Student: The target is a BrnT family toxin from Dyadobacter, possibly just one domain of it.

Target sequence: MIEFEWDQNNIKHVCDDYPERGNTVFGVESVFYDPDFLVTSKRLIRGELRYYAVGVNSLEMVKAVVYTISGTKVRPISCWPANKQTKRYYYENRKN

Starting minibinder: MSLDSMSSAEEDRLVREAARLAARGDLRAIYEFVDSIRSREQARRVAERLKEEYGDADDPNLRALVQFATNLLRARALGNVLLFDFEDED

The predicted pose of the binder on its target:
């Protein structure tokens, strides 16, 4: 299975600080299991690669995610509703 | 090896390596492997074959990891796209 790193800090930032986004730990993890999950870019920030991606969560909401790879695990940094441009790109590149 | 005319044997090797790394679940190794692919066209072919040959694994954990690796290879094939929907949030 895909392994995730969660601690008090990223749970607070990803899930708790933005209740209007409707994120839960399991909801965010489900984005990474989308068969059409699509990494769009990566950036080096403070010596660490951050990945930007788009996918659909378990509630069929299209989410943009920012994450890093911590050892063998995904560490989510942020998750929010994808805008129109990002949704279009996602749907244009779906294989399923 | 040629740039865009990779032999079938080299492509076979890359598909097997992708599947092996997916089975280990070592996400850093999978990302490094995908970054090492020499061309977008090679990444596209490896992604297609990985899905065709390993995408229907009986073990759901392996199936998920194979799909994840396939998605990374597809992204490598498409290239990076700057989408202004993303902001750096710390």
């Amino acid at each position: 299975m895909i392994e995730f790193e969660w601690d008090q800090n990223n749970i607070k930032h990803v899930c708790d600080d933005y209740p209007e986004r409707g994120n839960t730990v399991f909801g965010v993890e489900s984005v990474f299991y989308d068969p059409d999950f699509l990494v769009t870019s990566k950036r080096l920030i403070r010596g660490e690669l951050r990945y930007y991606a788009v996918g659909v969560n378990s509630l069929e909401m299209v989410k943009a995610v920012v994450y890093t790879i911590s050892g063998t695990k995904v560490r989510p940094i942020s998750c929010w509703p994808a805008n129109k441009q990002t949704k279009r790109y996602y749907y244009e590149n779906r294989k399923n | 090896m040629s740039l865009d005319s990779m032999s079938s044997a080299e492509e076979d090797r890359l598909v097997r390596e992708a599947a092996r790394l997916a089975a280990r679940g070592d996400l850093r190794a999978i990302y490094e492997f995908v970054d090492s692919i020499r061309s977008r066209e090679q990444a596209r072919r490896v992604a297609e074959r990985l899905k065709e040959e390993y995408g229907d694994a009986d073990d759901p954990n392996l199936r998920a990891l194979v799909q994840f690796a396939t998605n990374l290879l597809r992204a490598r094939a498409l290239g990076n796209v700057l989408l202004f929907d993303f902001e750096d949030e710390d």

Tutor: All structures and binding effects here come from computed models of the complex, not from measurements.

Student: What does E89S do? The binder's Glu89, in helix 5, forms a salt bridge with target Arg21 and a hydrogen bond with target Ser78.

Tutor: It is computed to be unfavorable, so the starting sequence remains the parent. Serine loses those interactions and only grazes target Trp80. A short, neutral side chain probably cannot replace an acid facing arginine.

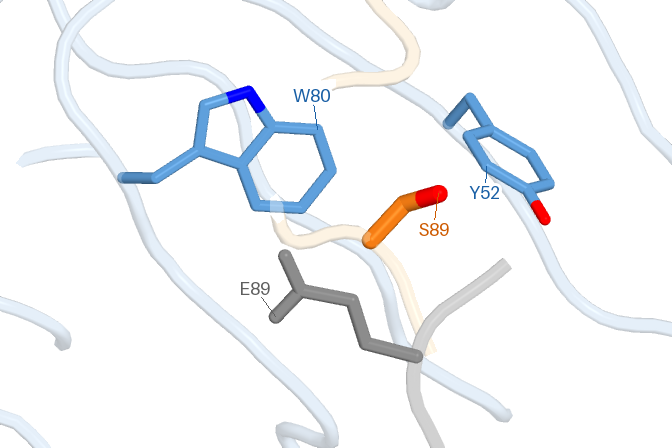
E89S near target Tyr52 and Trp80, with the old binder overlaid on the new pose, the old side chain gray, the new one orange and target residues blue. Each close-up shows one of several predicted models, with close polar atoms joined by dashes; the text goes by what most predictions agree on, which may be fewer bonds.

Student: And F86L? Phe86, in the same binder helix, rests against target Tyr52, Ala64 and Trp80.

Tutor: Predicted binding is about the same, and the change is not kept. Leucine holds on to Tyr52 alone, which suggests that a smaller hydrophobic group can suffice here.

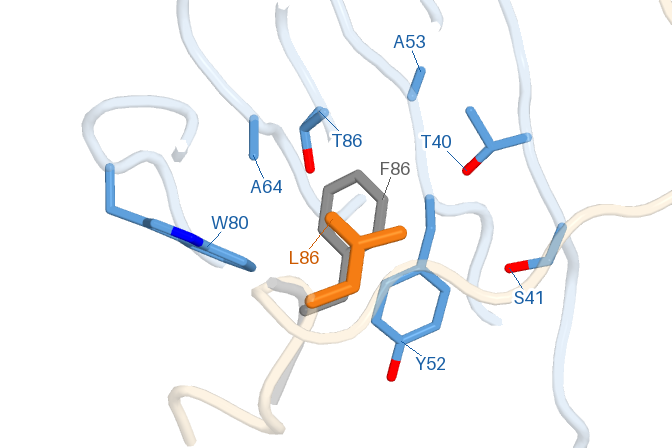
F86L among target residues including Tyr52, Ala64 and Trp80.

Student: In binder helix 2, Arg28 hydrogen-bonds to the backbone of target Ile69. What about R28V?

Tutor: It ranks worse and is dropped. Valine lies against target Gly71 without that bond, and binder Leu65 leaves target Met1. Valine branches close to the backbone and may sit awkwardly in this helix.

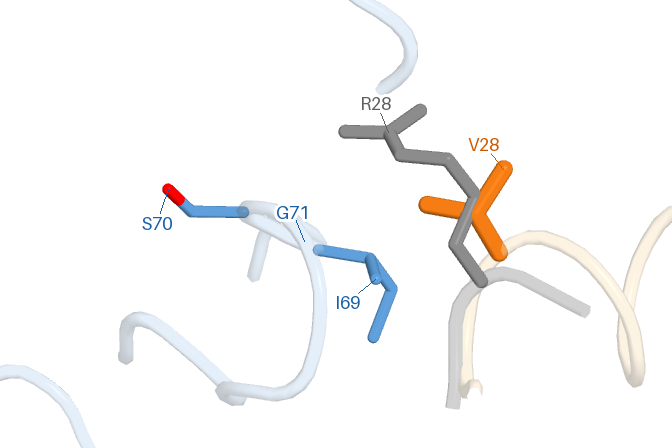
R28V beside target Ile69, Ser70 and Gly71.

Student: How does L27P+R28Y fare? It replaces that arginine and binder Leu27, which touches target Ile69, Thr72 and Lys73.

Tutor: It ranks far worse and is discarded. No reliable bound arrangement emerges, so there are no new contacts to interpret. Proline could disrupt the helix, but its effect cannot be separated from the tyrosine's.

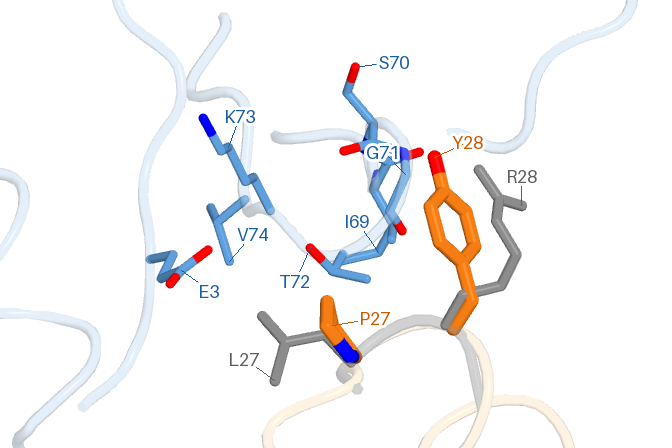
L27P+R28Y overlaid on the earlier design's pose, near target Glu3 and Ile69 through Val74.

Student: Ala75, in binder helix 4, contacts target Val39. What happens with A75Y?

Tutor: Predicted binding is stronger, and this design becomes the parent sequence. Tyrosine extends along target Val39, Thr40 and Ser41 and hydrogen-bonds to the backbone of Lys42. Binder Phe84 and Asp85 also engage target Gln85 and Trp80, respectively, though some helix 4 contacts are lost. A polar group reaching this strand's backbone may account for the gain.

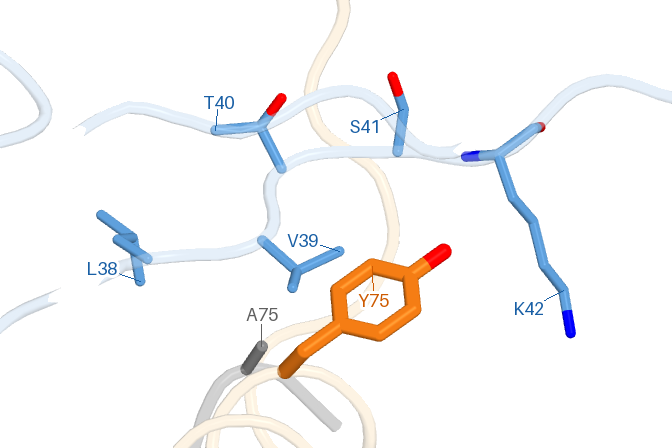
A75Y alongside target Leu38 through Lys42.

Student: What about E89N? In this parent, binder Glu89 makes a salt bridge with target Arg50 and a hydrogen bond with target Tyr52.

Tutor: It is expected to hurt, so glutamate stays. Asparagine merely brushes target Tyr18, Arg21 and Ser78. Like serine, it is polar but uncharged, which points to a preference for negative charge near these arginines.

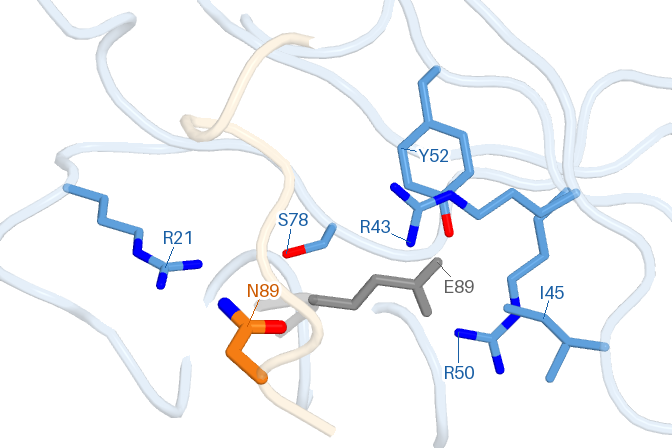
E89N with nearby target residues including Arg21, Arg50, Tyr52 and Ser78.

Student: And N61V+E87W? Binder Asn61, in helix 4, touches target Met1, while binder Glu87 has no consistent partner on the target.

Tutor: The pair is computed to be strongly unfavorable and is set aside. Valine still touches Met1, and tryptophan finds no lasting contact. Binder Leu65 loses target Met1 and Ile2, and binder Arg28 loses its bond to target Ile69. The binder may have shifted, but neither change can be singled out.

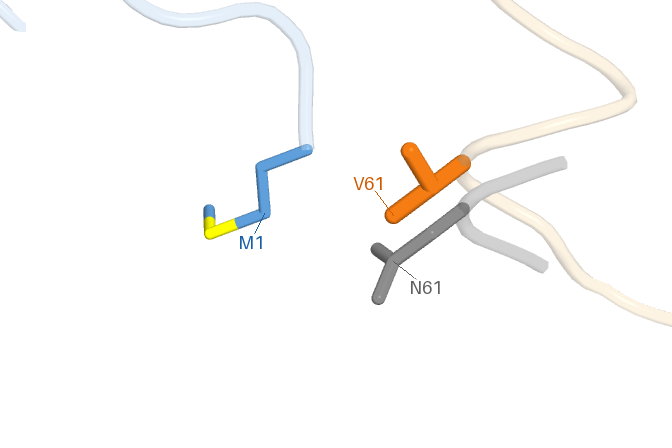
The N61V change beside target Met1.

Student: What does Y75S do? Binder Tyr75 covers target Val39 through Ser41 and bonds to the Lys42 backbone.

Tutor: It ranks better and gives the new parent sequence. Serine touches Val39 and hydrogen-bonds to its backbone. In binder helix 2, Leu27 gains a backbone bond with target Thr72, and Arg28 one to the target Gly71 backbone. Tyrosine and serine both offer a hydroxyl that alanine lacks, and the smaller residue may let the binder settle more comfortably.

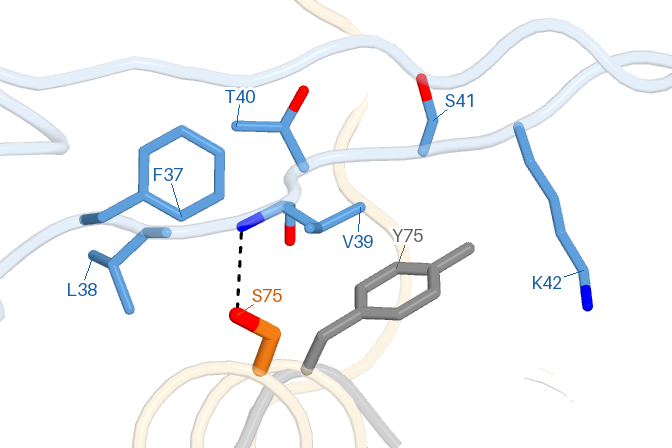
Y75S alongside target Phe37 through Lys42.

Student: Leu82, in a binder loop, only skims target Gln85. Does L82R matter?

Tutor: The ranking is essentially unchanged, and the parent stays. Arginine makes no persistent target contact, and binder Phe84 loses its backbone bond to Gln85. Position 82 appears peripheral.

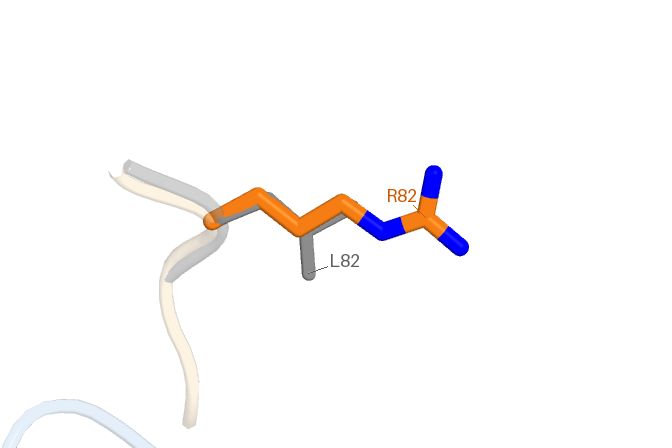
L82R, with no target residue close enough to be drawn.

Student: How about D35N+F68L? Binder Asp35 forms a salt bridge with target Lys42, and binder Phe68 nestles against target Ile2, Phe32 and Phe37.

Tutor: Together they are computed to be neutral and are not carried forward. Asparagine hydrogen-bonds to target Lys42 and Tyr51, while leucine retains Ile2 and Phe37. Each preserves part of the old chemistry, which may explain the tolerance, though opposing effects could also cancel.

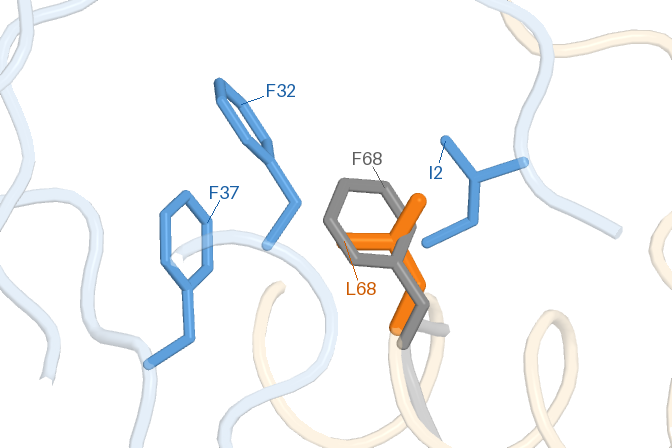
The F68L change among target Ile2, Phe32 and Phe37.

Student: Glu48, in binder helix 3, has only a glancing contact with target Lys95. What about E48Y?

Tutor: Predicted binding holds level, so the parent is unchanged. Tyrosine finds no regular partner, as might be expected at the interface's edge. Binder Glu89 loses its bonds to target Arg21 and Ser78, so that particular pairing seems dispensable.

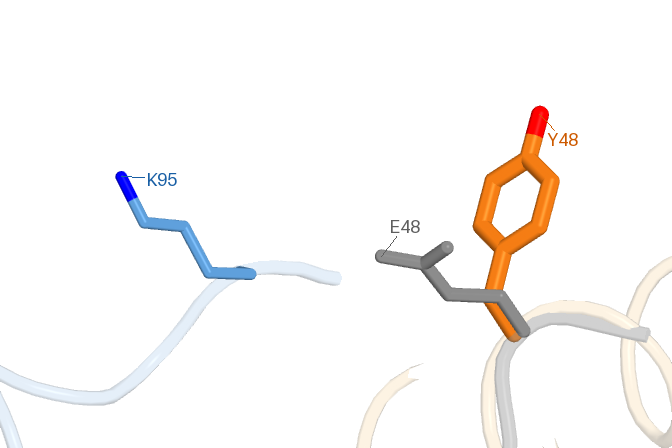
E48Y near target Lys95.

Student: And E89D? In the parent, binder Glu89 still pairs with target Arg21 and Ser78.

Tutor: It ranks about the same and is not adopted. Aspartate keeps those partners, touches target Tyr18 and makes a backbone hydrogen bond with target His13. Given the serine and asparagine results, charge seems to matter more than length.

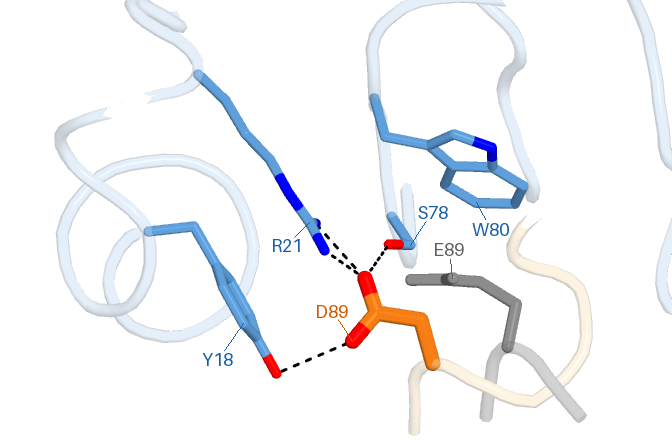
E89D near target Tyr18, Arg21, Ser78 and Trp80.

Student: Binder Arg28 now lies against target Ile69 and bonds to the backbones of Ile69 and Gly71. What does R28A do?

Tutor: It is expected to make little difference, and arginine remains. Alanine hardly reaches either residue, and neighboring binder contacts with target Thr72 and Val74 weaken. Arginine's bonds therefore look optional here. Valine's earlier cost may reflect its shape or its different parent.

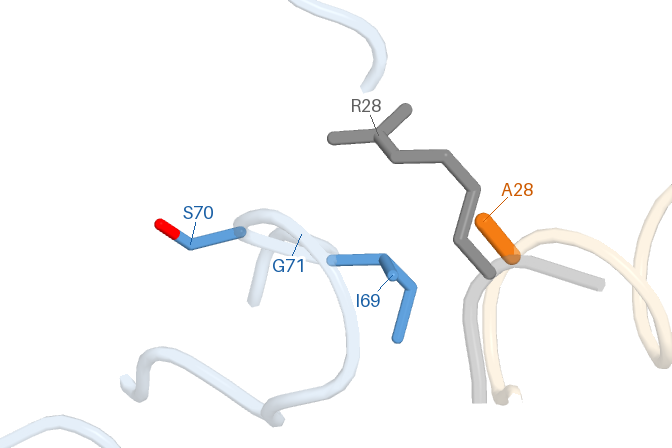
R28A beside target Ile69, Ser70 and Gly71.

Student: What about Y31H+L82R? Tyr31, in binder helix 2, sits against target Tyr51, Tyr67 and Ile69 and hydrogen-bonds to Tyr67. Binder Leu82 just brushes target Gln85.

Tutor: The combination is computed to be favorable and becomes the parent sequence. Histidine keeps tyrosine's partners and hydrogen bond, and arginine only grazes Gln85. Since L82R alone was neutral on the same parent, histidine is the likelier contributor, though the two may act together. The contacts do not explain the gain, especially as binder Glu89 and Asp90 lose their salt bridges to target Arg21 and Arg50.

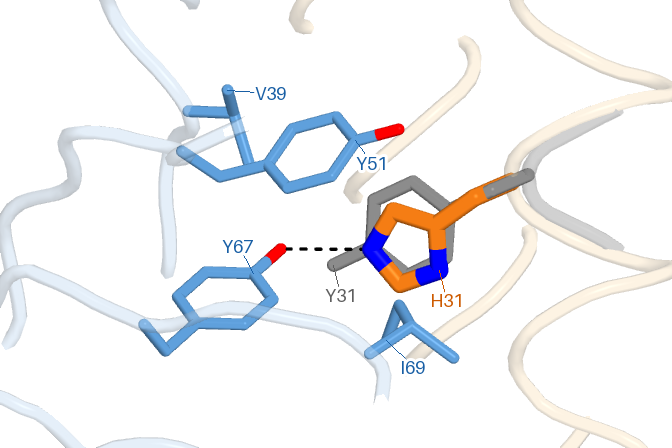
The Y31H change among target Val39, Tyr51, Tyr67 and Ile69.

Student: How does R28Q fare? Binder Arg28 still touches target Ile69 and bonds to the Ile69 and Gly71 backbones.

Tutor: Predicted binding is similar, and the change is not retained. Glutamine rests on Ile69 without the bonds, while binder Leu27 takes over from binder Asp26 in packing against target Thr72. Arginine's charge seems unnecessary.

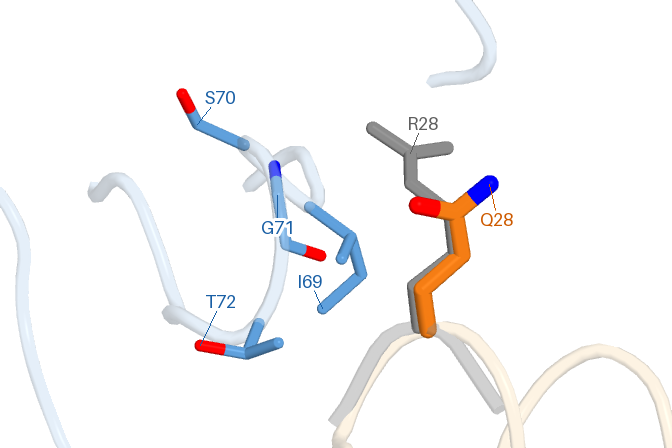
R28Q beside target Ile69 through Thr72.

Student: And R28L, replacing that same arginine at target Ile69 and Gly71?

Tutor: It ranks level with the parent, which stays. Leucine contacts Ile69 without hydrogen bonding. Alanine, glutamine and leucine all suit helices better than valine does, so helix compatibility may count for more than polarity here.

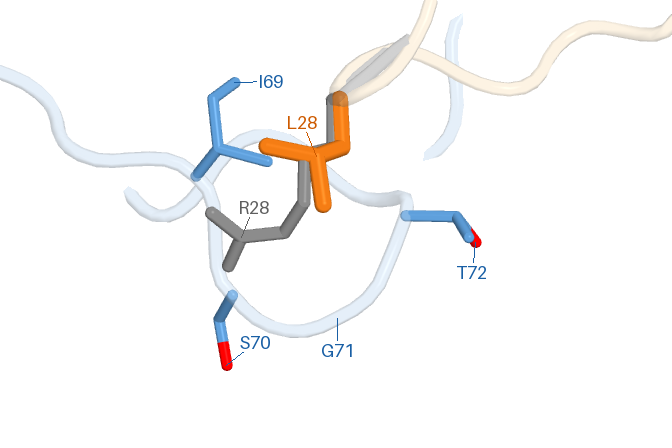
R28L beside target Ile69 through Thr72.

Student: What happens with N61D+L65T? Binder Asn61 touches target Met1, and binder Leu65 touches target Met1 and Ile2.

Tutor: The pair is computed to be neutral and is not kept. Aspartate stays against Met1 and adds a backbone-to-backbone bond, while threonine bonds to the Met1 backbone but no longer packs on Ile2. Polar interactions may offset the lost hydrophobic contact.

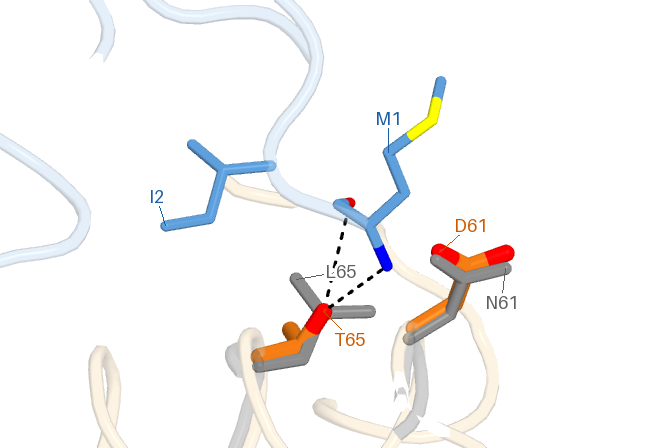
N61D+L65T near target Met1 and Ile2.

Student: Which design is best overall?

Tutor: The one from Y31H+L82R, which differs from the start by Y31H+A75S+L82R. It ranks far better than the starting sequence, and its interface is predicted with confidence.

Final sequence: MSLDSMSSAEEDRLVREAARLAARGDLRAIHEFVDSIRSREQARRVAERLKEEYGDADDPNLRALVQFATNLLRSRALGNVRLFDFEDED

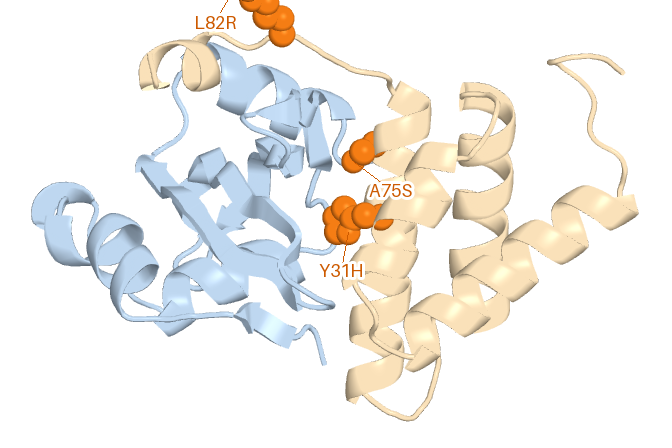
The whole final complex, with the target pale blue, the binder pale orange and side chains that differ from the start as orange spheres.

Student: What does this target want from a binder?

Tutor: The predictions favor a small hydroxyl side chain at binder position 75, bonding to the backbone of target Val39. At binder position 31 they favor a ring that can hydrogen-bond to target Tyr67, with histidine present in the best design. At binder position 89 they favor an acid, even though its salt bridge comes and goes.

Hydrophobic binder residues carry much of the remaining modelled interface: Phe68 against target Ile2, Phe32 and Phe37, and Phe86 against target Tyr52 and Trp80. Leucine appears tolerable at either, though at 68 it is seen only in a pair. Binder Leu27 and Val81 make backbone bonds with target Thr72 and Thr40, and binder Asp35 pairs with target Lys42, but these roles rest mainly on the modelled contacts.

Binder positions 48 and 82 look permissive, and 28 accepts alanine, glutamine or leucine. The predictions argue against valine at 28, serine or asparagine at 89, and especially the combinations L27P+R28Y and N61V+E87W.